Biochemist: What surface does this minibinder cover on its target, a bacterial DksA/TraR C4-type zinc finger domain-containing protein?

The target sequence is: MDLEEREELKREILNEMELQENQIESLKKSVKPVAPDNAIGRLTRMEAIGSKAVSEASLNSSRIKLAKLGIALEKIDDPGFGVCIRCSSPIPKGRILLLPESVVCVPCAEAK

The starting binder is: SEEDDEALEKLYRIIRRMFNDAIREVLKKGDDSGENQMILVMLIMLRQMATDFFVAELERMVAERKAQQ

Computed backbone of the complex, before any changes:
Amino acid sequence: MDLEEREELKREILNEMELQENQIESLKKSVKPVAPDNAIGRLTRMEAIGSKAVSEASLNSSRIKLAKLGIALEKIDDPGFGVCIRCSSPIPKGRILLLPESVVCVPCAEAK
Amino acid sequence: SEEDDEALEKLYRIIRRMFNDAIREVLKKGDDSGENQMILVMLIMLRQMATDFFVAELERMVAERKAQQ
Repeated sequence: MDLEEREELKREILNEMELQENQIESLKKSVKPVAPDNAIGRLTRMEAIGSKAVSEASLNSSRIKLAKLGIALEKIDDPGFGVCIRCSSPIPKGRILLLPESVVCVPCAEAK
Repeated sequence: SEEDDEALEKLYRIIRRMFNDAIREVLKKGDDSGENQMILVMLIMLRQMATDFFVAELERMVAERKAQQ
């Protein structure tokens, strides 16, 4: 990966990290408990519970993605970046751009 | 082929940018209403589904090339 490609990937990672951070902050608001009141019917309560559960899953997924992007940013200048840790084959450029946190090539990811 | 991989990557980047831009607009409003939170969660879920689709498609295309060798 040449210097220009590496700098472009760094910018994409940083932009994605900023977005994930903003998503996390907003999702934290939607998982907070709602003050008790007696206006909530059974159906409305079930909808609120479902929405909270989806928001909590999204929050957890965003936190995991942010951590993985941070690791990718730390390692992007390493000589081994973009090389599969299982088989030492090059990770396809498309996979790196799609999943910058990936440390394995496609065949090794499938073998799991 | 490598040309197919590049086309898939380009399409993914366009679609991901569309979702990221929409999510940024919702976040920029700073509106904590239930409607805006539902829109945010929906966009995040759709973006994840798109990502999962493109990962699976890339994996399928690589597996097909390997089987033909």

Structural biologist: The binder's two helices cover a mostly helical surface. It runs from the target's acidic E12 and E16, past L19, Q23 and L27, to a neighbouring stretch around V54, and it includes a largely nonpolar patch around G94, L98 and V106, alongside the charged R95. All the structures and binding effects here are computed from models of the interface, and none is measured.

Biochemist: Let's compare each mutant with the parent sequence, meaning the best design so far. What does V41→S do in the second helix?

Structural biologist: It is predicted to bind about the same, so valine stays. Valine rests against the target's V54 and S55, while serine keeps the V54 contact and hydrogen-bonds to S55. That bond may offset the lost packing.

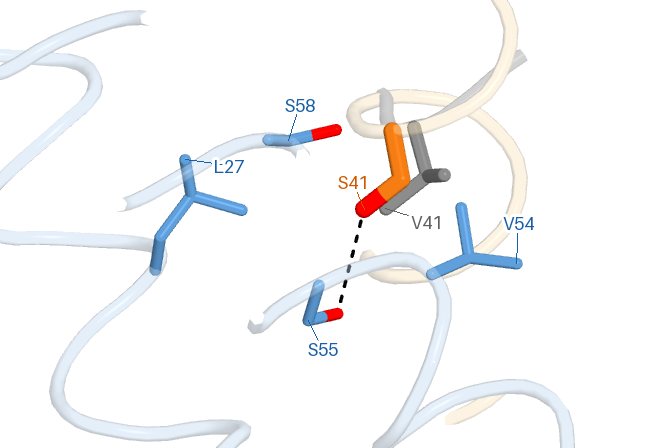
V41→S, with the old side chain in gray, the new one in orange, and target residues L27, V54, S55 and S58 in blue. Dashes in these pictures mark polar contacts in a single prediction; some don't hold up in repeat predictions, and the text doesn't count them.

Biochemist: And M38→S, a turn earlier?

Structural biologist: Predicted binding is essentially unchanged, and the change is not kept. Methionine only grazes the target's S51 and serine finds no steady partner, so there seems little to lose.

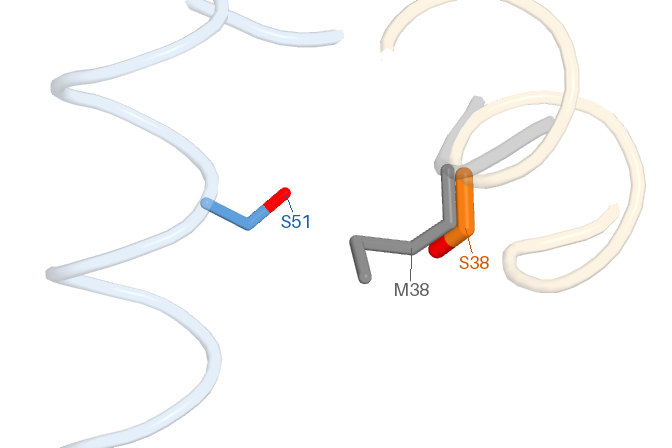
M38→S beside target S51.

Biochemist: What about R47→K, in the middle of that helix?

Structural biologist: This mutant is predicted to bind better and becomes the parent sequence. Arginine hydrogen-bonds to the target's Q23, whereas lysine forms a salt bridge with its E16. Both are positive, but the shorter lysine appears to place its charge better against the acidic surface.

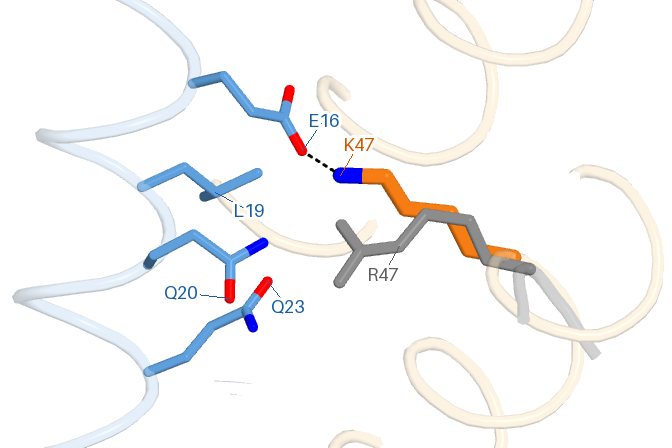
R47→K with target E16, L19, Q20 and Q23.

Biochemist: How does E59→D fare, farther along?

Structural biologist: It gives a predicted gain and is carried forward. In the current parent sequence, glutamate only brushes the target's E110, while aspartate pairs with R95 and lies against V106. A shorter acid may hold that arrangement more readily, although glutamate makes those same contacts in the starting design, so the explanation is tentative.

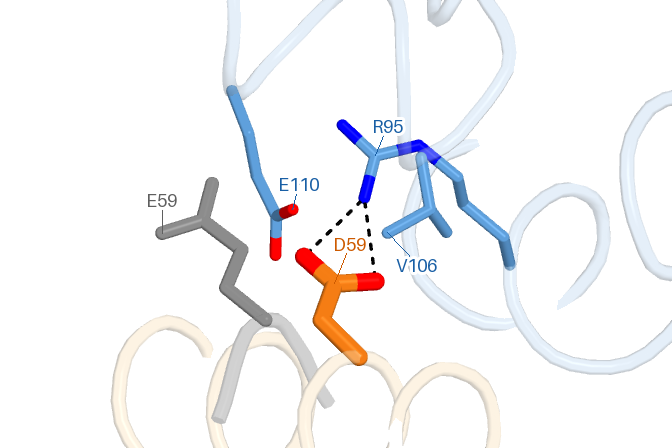
E59→D with target R95, V106 and E110.

Biochemist: What happens with L27→A, near the end of the first helix?

Structural biologist: It is predicted to bind far more weakly. The binder's leucine covers target N22 and Q23, but alanine hardly reaches even S26. Nearby, the binder's D32 loses its salt bridge to target K29, and its Q37 loses a hydrogen bond to S26. Leucine's bulk probably helps seat this whole end of the binder.

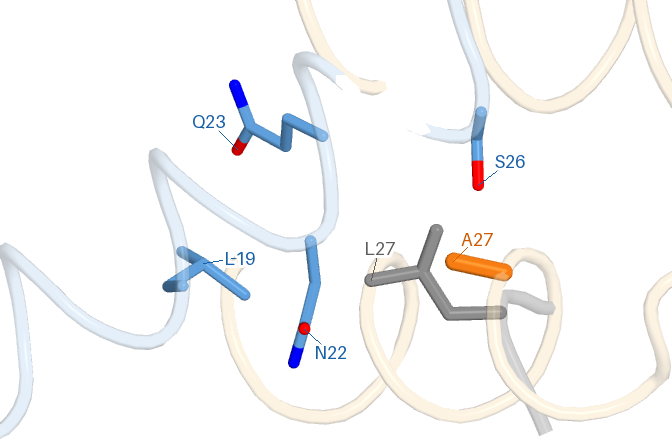
Binder L27→A with target L19, N22, Q23 and S26.

Biochemist: And adding a hydroxyl in the second helix, with F54→Y?

Structural biologist: That is a predicted loss. Phenylalanine only skims the target's L98, and tyrosine settles against both G94 and L98. However, the binder's L58 loses contact with G94 and R95, and its R16 loses a salt bridge to target E12. Tyrosine may gain its place at the expense of more useful interactions.

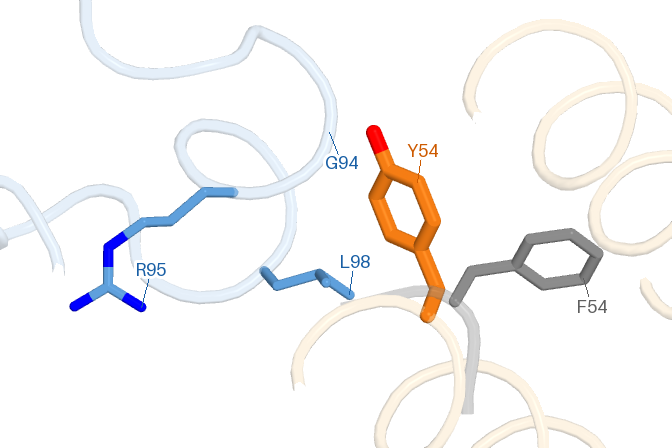
F54→Y with target G94, R95 and L98.

Biochemist: What about Y12→E/D32→S/L40→S, spanning both helices and the loop?

Structural biologist: The mutant is predicted to bind far worse. In the parent sequence, Y12 lies against target L98, D32 pairs with target K29, and L40 meets target L27. The mutant cannot be placed reliably, so its contacts are unknown. Losing nonpolar bulk and a charge pairing could explain the result, but no single change can be blamed.

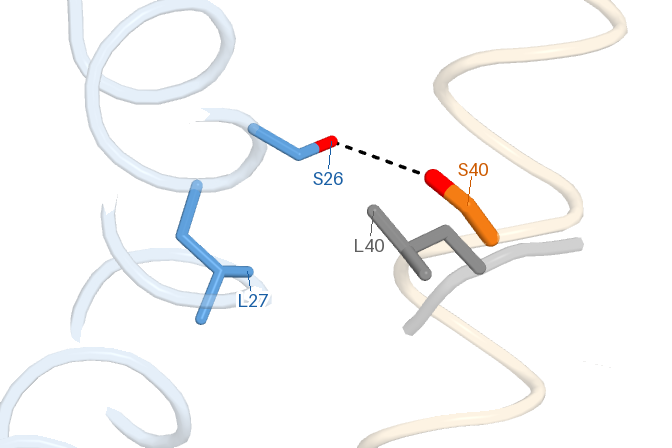
L40→S, one of the combined changes, with target S26 and L27.

Biochemist: How does N20→L do in the first helix?

Structural biologist: It brings a large predicted loss. Asparagine hydrogen-bonds to the target's E16 while touching L19. Leucine cannot make that bond and might crowd the charged group, though the mutant's binding arrangement is too uncertain to confirm this.

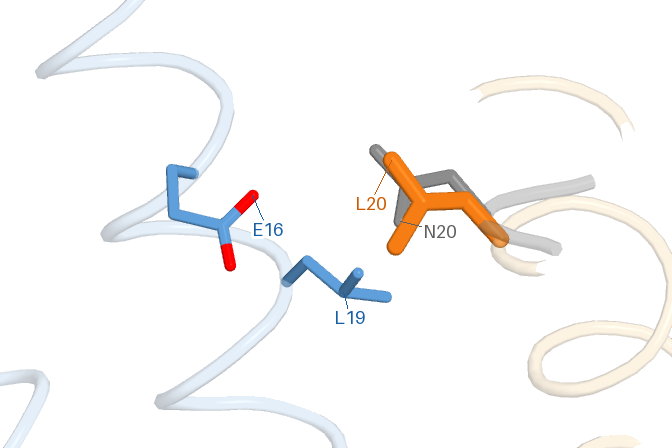
N20→L with target E16 and L19.

Biochemist: And L40→Y, in the second helix?

Structural biologist: It is predicted to bind much more weakly. Leucine makes a nonpolar contact with the target's L27, and with tyrosine no dependable model of the complex emerges. The long, rigid ring may simply not fit.

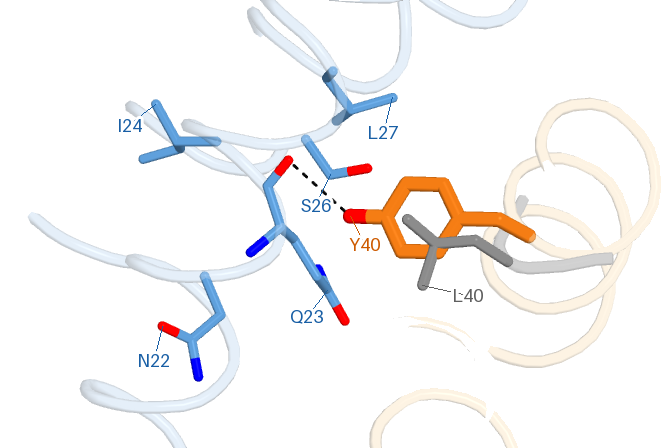
L40→Y with target N22, Q23, I24, S26 and L27.

Biochemist: What comes of E9→V/V41→S/L58→F?

Structural biologist: This mutant is predicted to bind far more tightly, and all three changes enter the parent sequence. In the first helix, E9 touches target L97, whereas valine also reaches G94 and L98. In the second, L58 meets target G94 and R95, and phenylalanine extends that to P92 and L98. S41 keeps the contact with target V54 but gives up S55.

Fuller coverage of the nonpolar patch is the likely reason, since V41→S alone makes little difference in the starting design. The contributions of V9 and F58 cannot be separated.

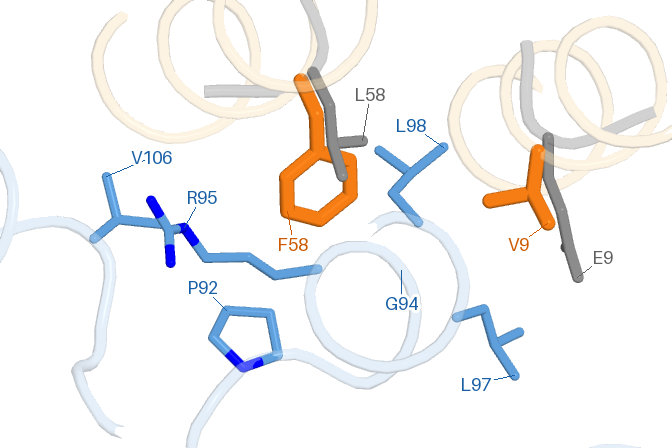
L58→F and E9→V with target P92, G94, R95, L97, L98 and V106.

Biochemist: On that background, what does L40→N do?

Structural biologist: It is predicted to bind worse. Asparagine is close to leucine in size but polar, and it loses the contact with target L27. The binder's L27 also parts from target Q23, and its Q37 from S26. New contacts from binder R13 and R16 around target L97 apparently do not compensate. Together with the tyrosine result, this suggests that position 40 needs both moderate size and nonpolar character.

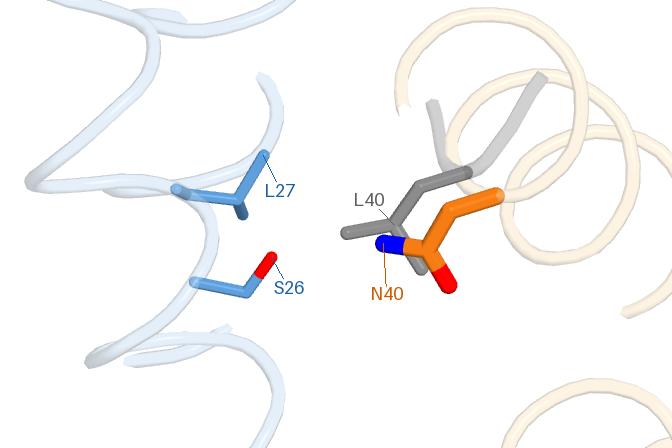
L40→N with target S26 and L27.

Biochemist: What about K47→Q?

Structural biologist: The predicted loss is large. Lysine's salt bridge to target E16 disappears, and neutral glutamine makes no lasting contact. Since arginine also ranks below lysine, both the charge and its placement seem to matter.

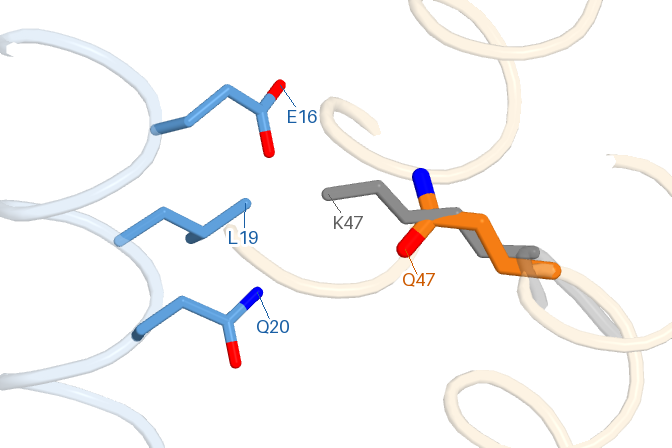
K47→Q with target E16, L19 and Q20.

Biochemist: And R16→E/F54→N/D59→N, across both helices?

Structural biologist: That mutant is predicted to bind far worse. The binder's R16 forms salt bridges with target E12 and E16, whereas glutamate puts a negative charge beside target E16. Position 54 remains in marginal contact with target L98. N59 still touches target V106, but its link to R95 becomes a hydrogen bond in place of a salt bridge. Poorer charge matching is a plausible cause, though the blame cannot be divided.

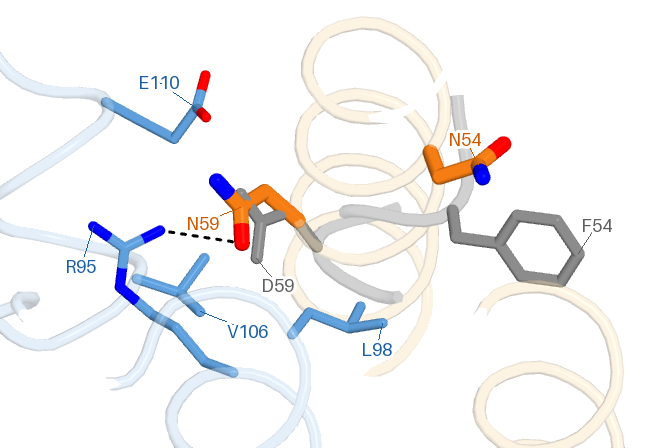
D59→N and F54→N with target R95, L98, V106 and E110.

Biochemist: How does Q37→M fare, early in the second helix?

Structural biologist: Predicted binding stays about level, so glutamine remains. Methionine gives up the hydrogen bond to target S26 but still rests on S30. The binder's G34 gains a backbone hydrogen bond to target S51, which may help compensate.

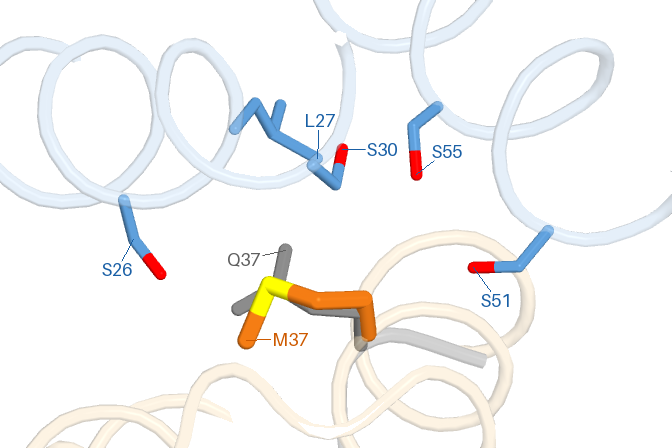
Q37→M with target S26, L27, S30, S51 and S55.

Biochemist: And I44→E, two turns along?

Structural biologist: It is predicted to bind far more weakly. Isoleucine fits against the target's Q23 and S58. Glutamate hydrogen-bonds to Q23 but leaves S58, and other contacts go too, including the salt bridge from binder R16 to target E16. Those polar neighbours offer no opposite charge, so partly burying an acid there is probably costly.

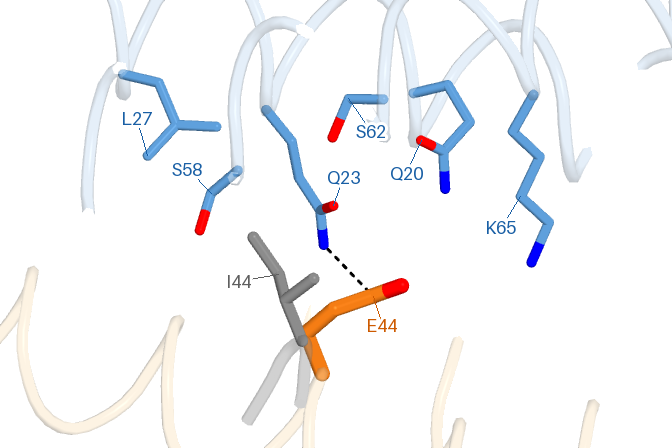
I44→E with target Q20, Q23, L27, S58, S62 and K65.

Biochemist: What does R16→A do in the first helix?

Structural biologist: It gives a predicted loss. Alanine has no stable target contact, so the salt bridges to E12 and E16 vanish, as does the hydrogen bond from binder N20 to target E16. This single change supports a role for arginine in holding the acidic patch.

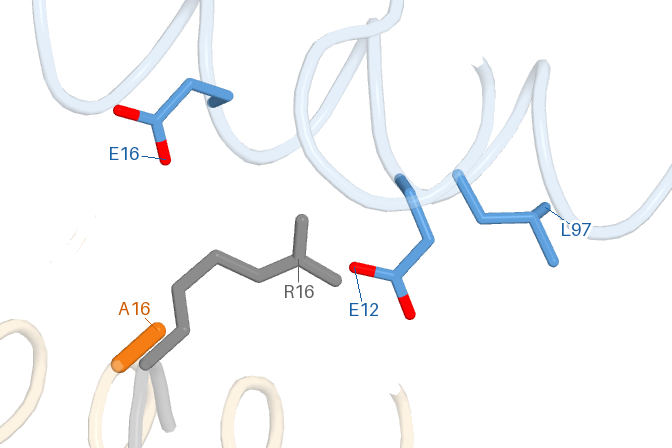
Binder R16→A with target E12, E16 and L97.

Biochemist: What about Q37→L?

Structural biologist: It is predicted to bind about as well as the parent sequence and is not adopted. Like methionine, leucine keeps the contact with target S30 and loses the bond to S26, which suggests that this bond is dispensable.

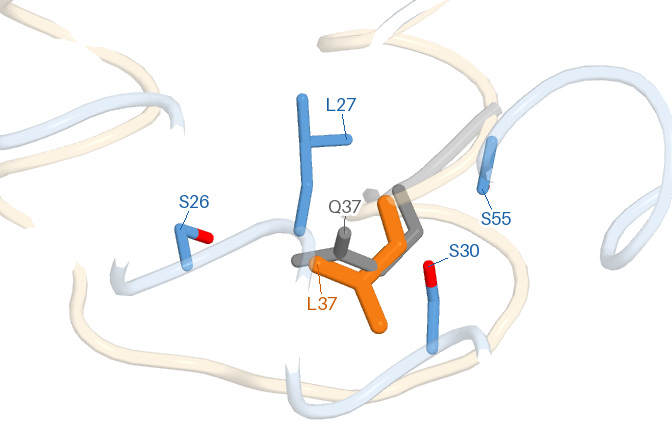
Q37→L with target S26, L27, S30 and S55.

Biochemist: And D32→E, in the loop?

Structural biologist: There is no appreciable predicted difference, so aspartate stays. In this parent sequence it only grazes target K29, while the longer glutamate lies against it and forms a salt bridge. The contacts alone do not explain the lack of benefit, though an exposed charge pair often adds little because water competes for both partners.

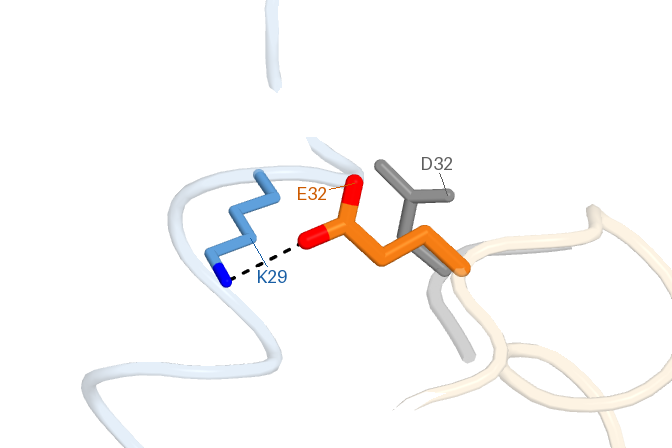
D32→E beside target K29.

Biochemist: Which design comes out best overall?

Structural biologist: The one carrying E9→V/V41→S/R47→K/L58→F/E59→D, which is predicted to bind far better than the starting binder.

Its sequence is: SEEDDEALVKLYRIIRRMFNDAIREVLKKGDDSGENQMILSMLIMLKQMATDFFVAEFDRMVAERKAQQ

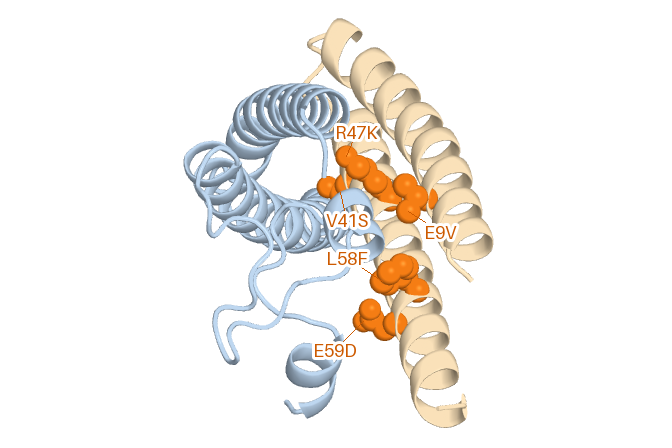
The whole final complex, with the target in pale blue, the binder in pale orange, and side chains that differ from the start as orange spheres.

Biochemist: So what does this target want from a binder?

Structural biologist: The predictions favor positive side chains facing the target's acidic patch, with arginine at binder position 16 and lysine at 47, and a hydrogen-bonding asparagine at 20. Opposite target R95, they favor the short acid aspartate at 59. They also favor medium-sized nonpolar side chains, namely leucine at binder positions 27 and 40 and isoleucine at 44. Valine at 9 and phenylalanine at 58, judged only in combination, join Y12 in covering the patch around target L98.

Binder positions 32, 37, 38 and 41 tolerate the single changes tried. The predictions argue against removing the positive charge at 16 or 47, putting leucine at 20, shrinking 27 to alanine, making 40 polar or much bulkier, placing an acid at 44, or adding a hydroxyl to F54.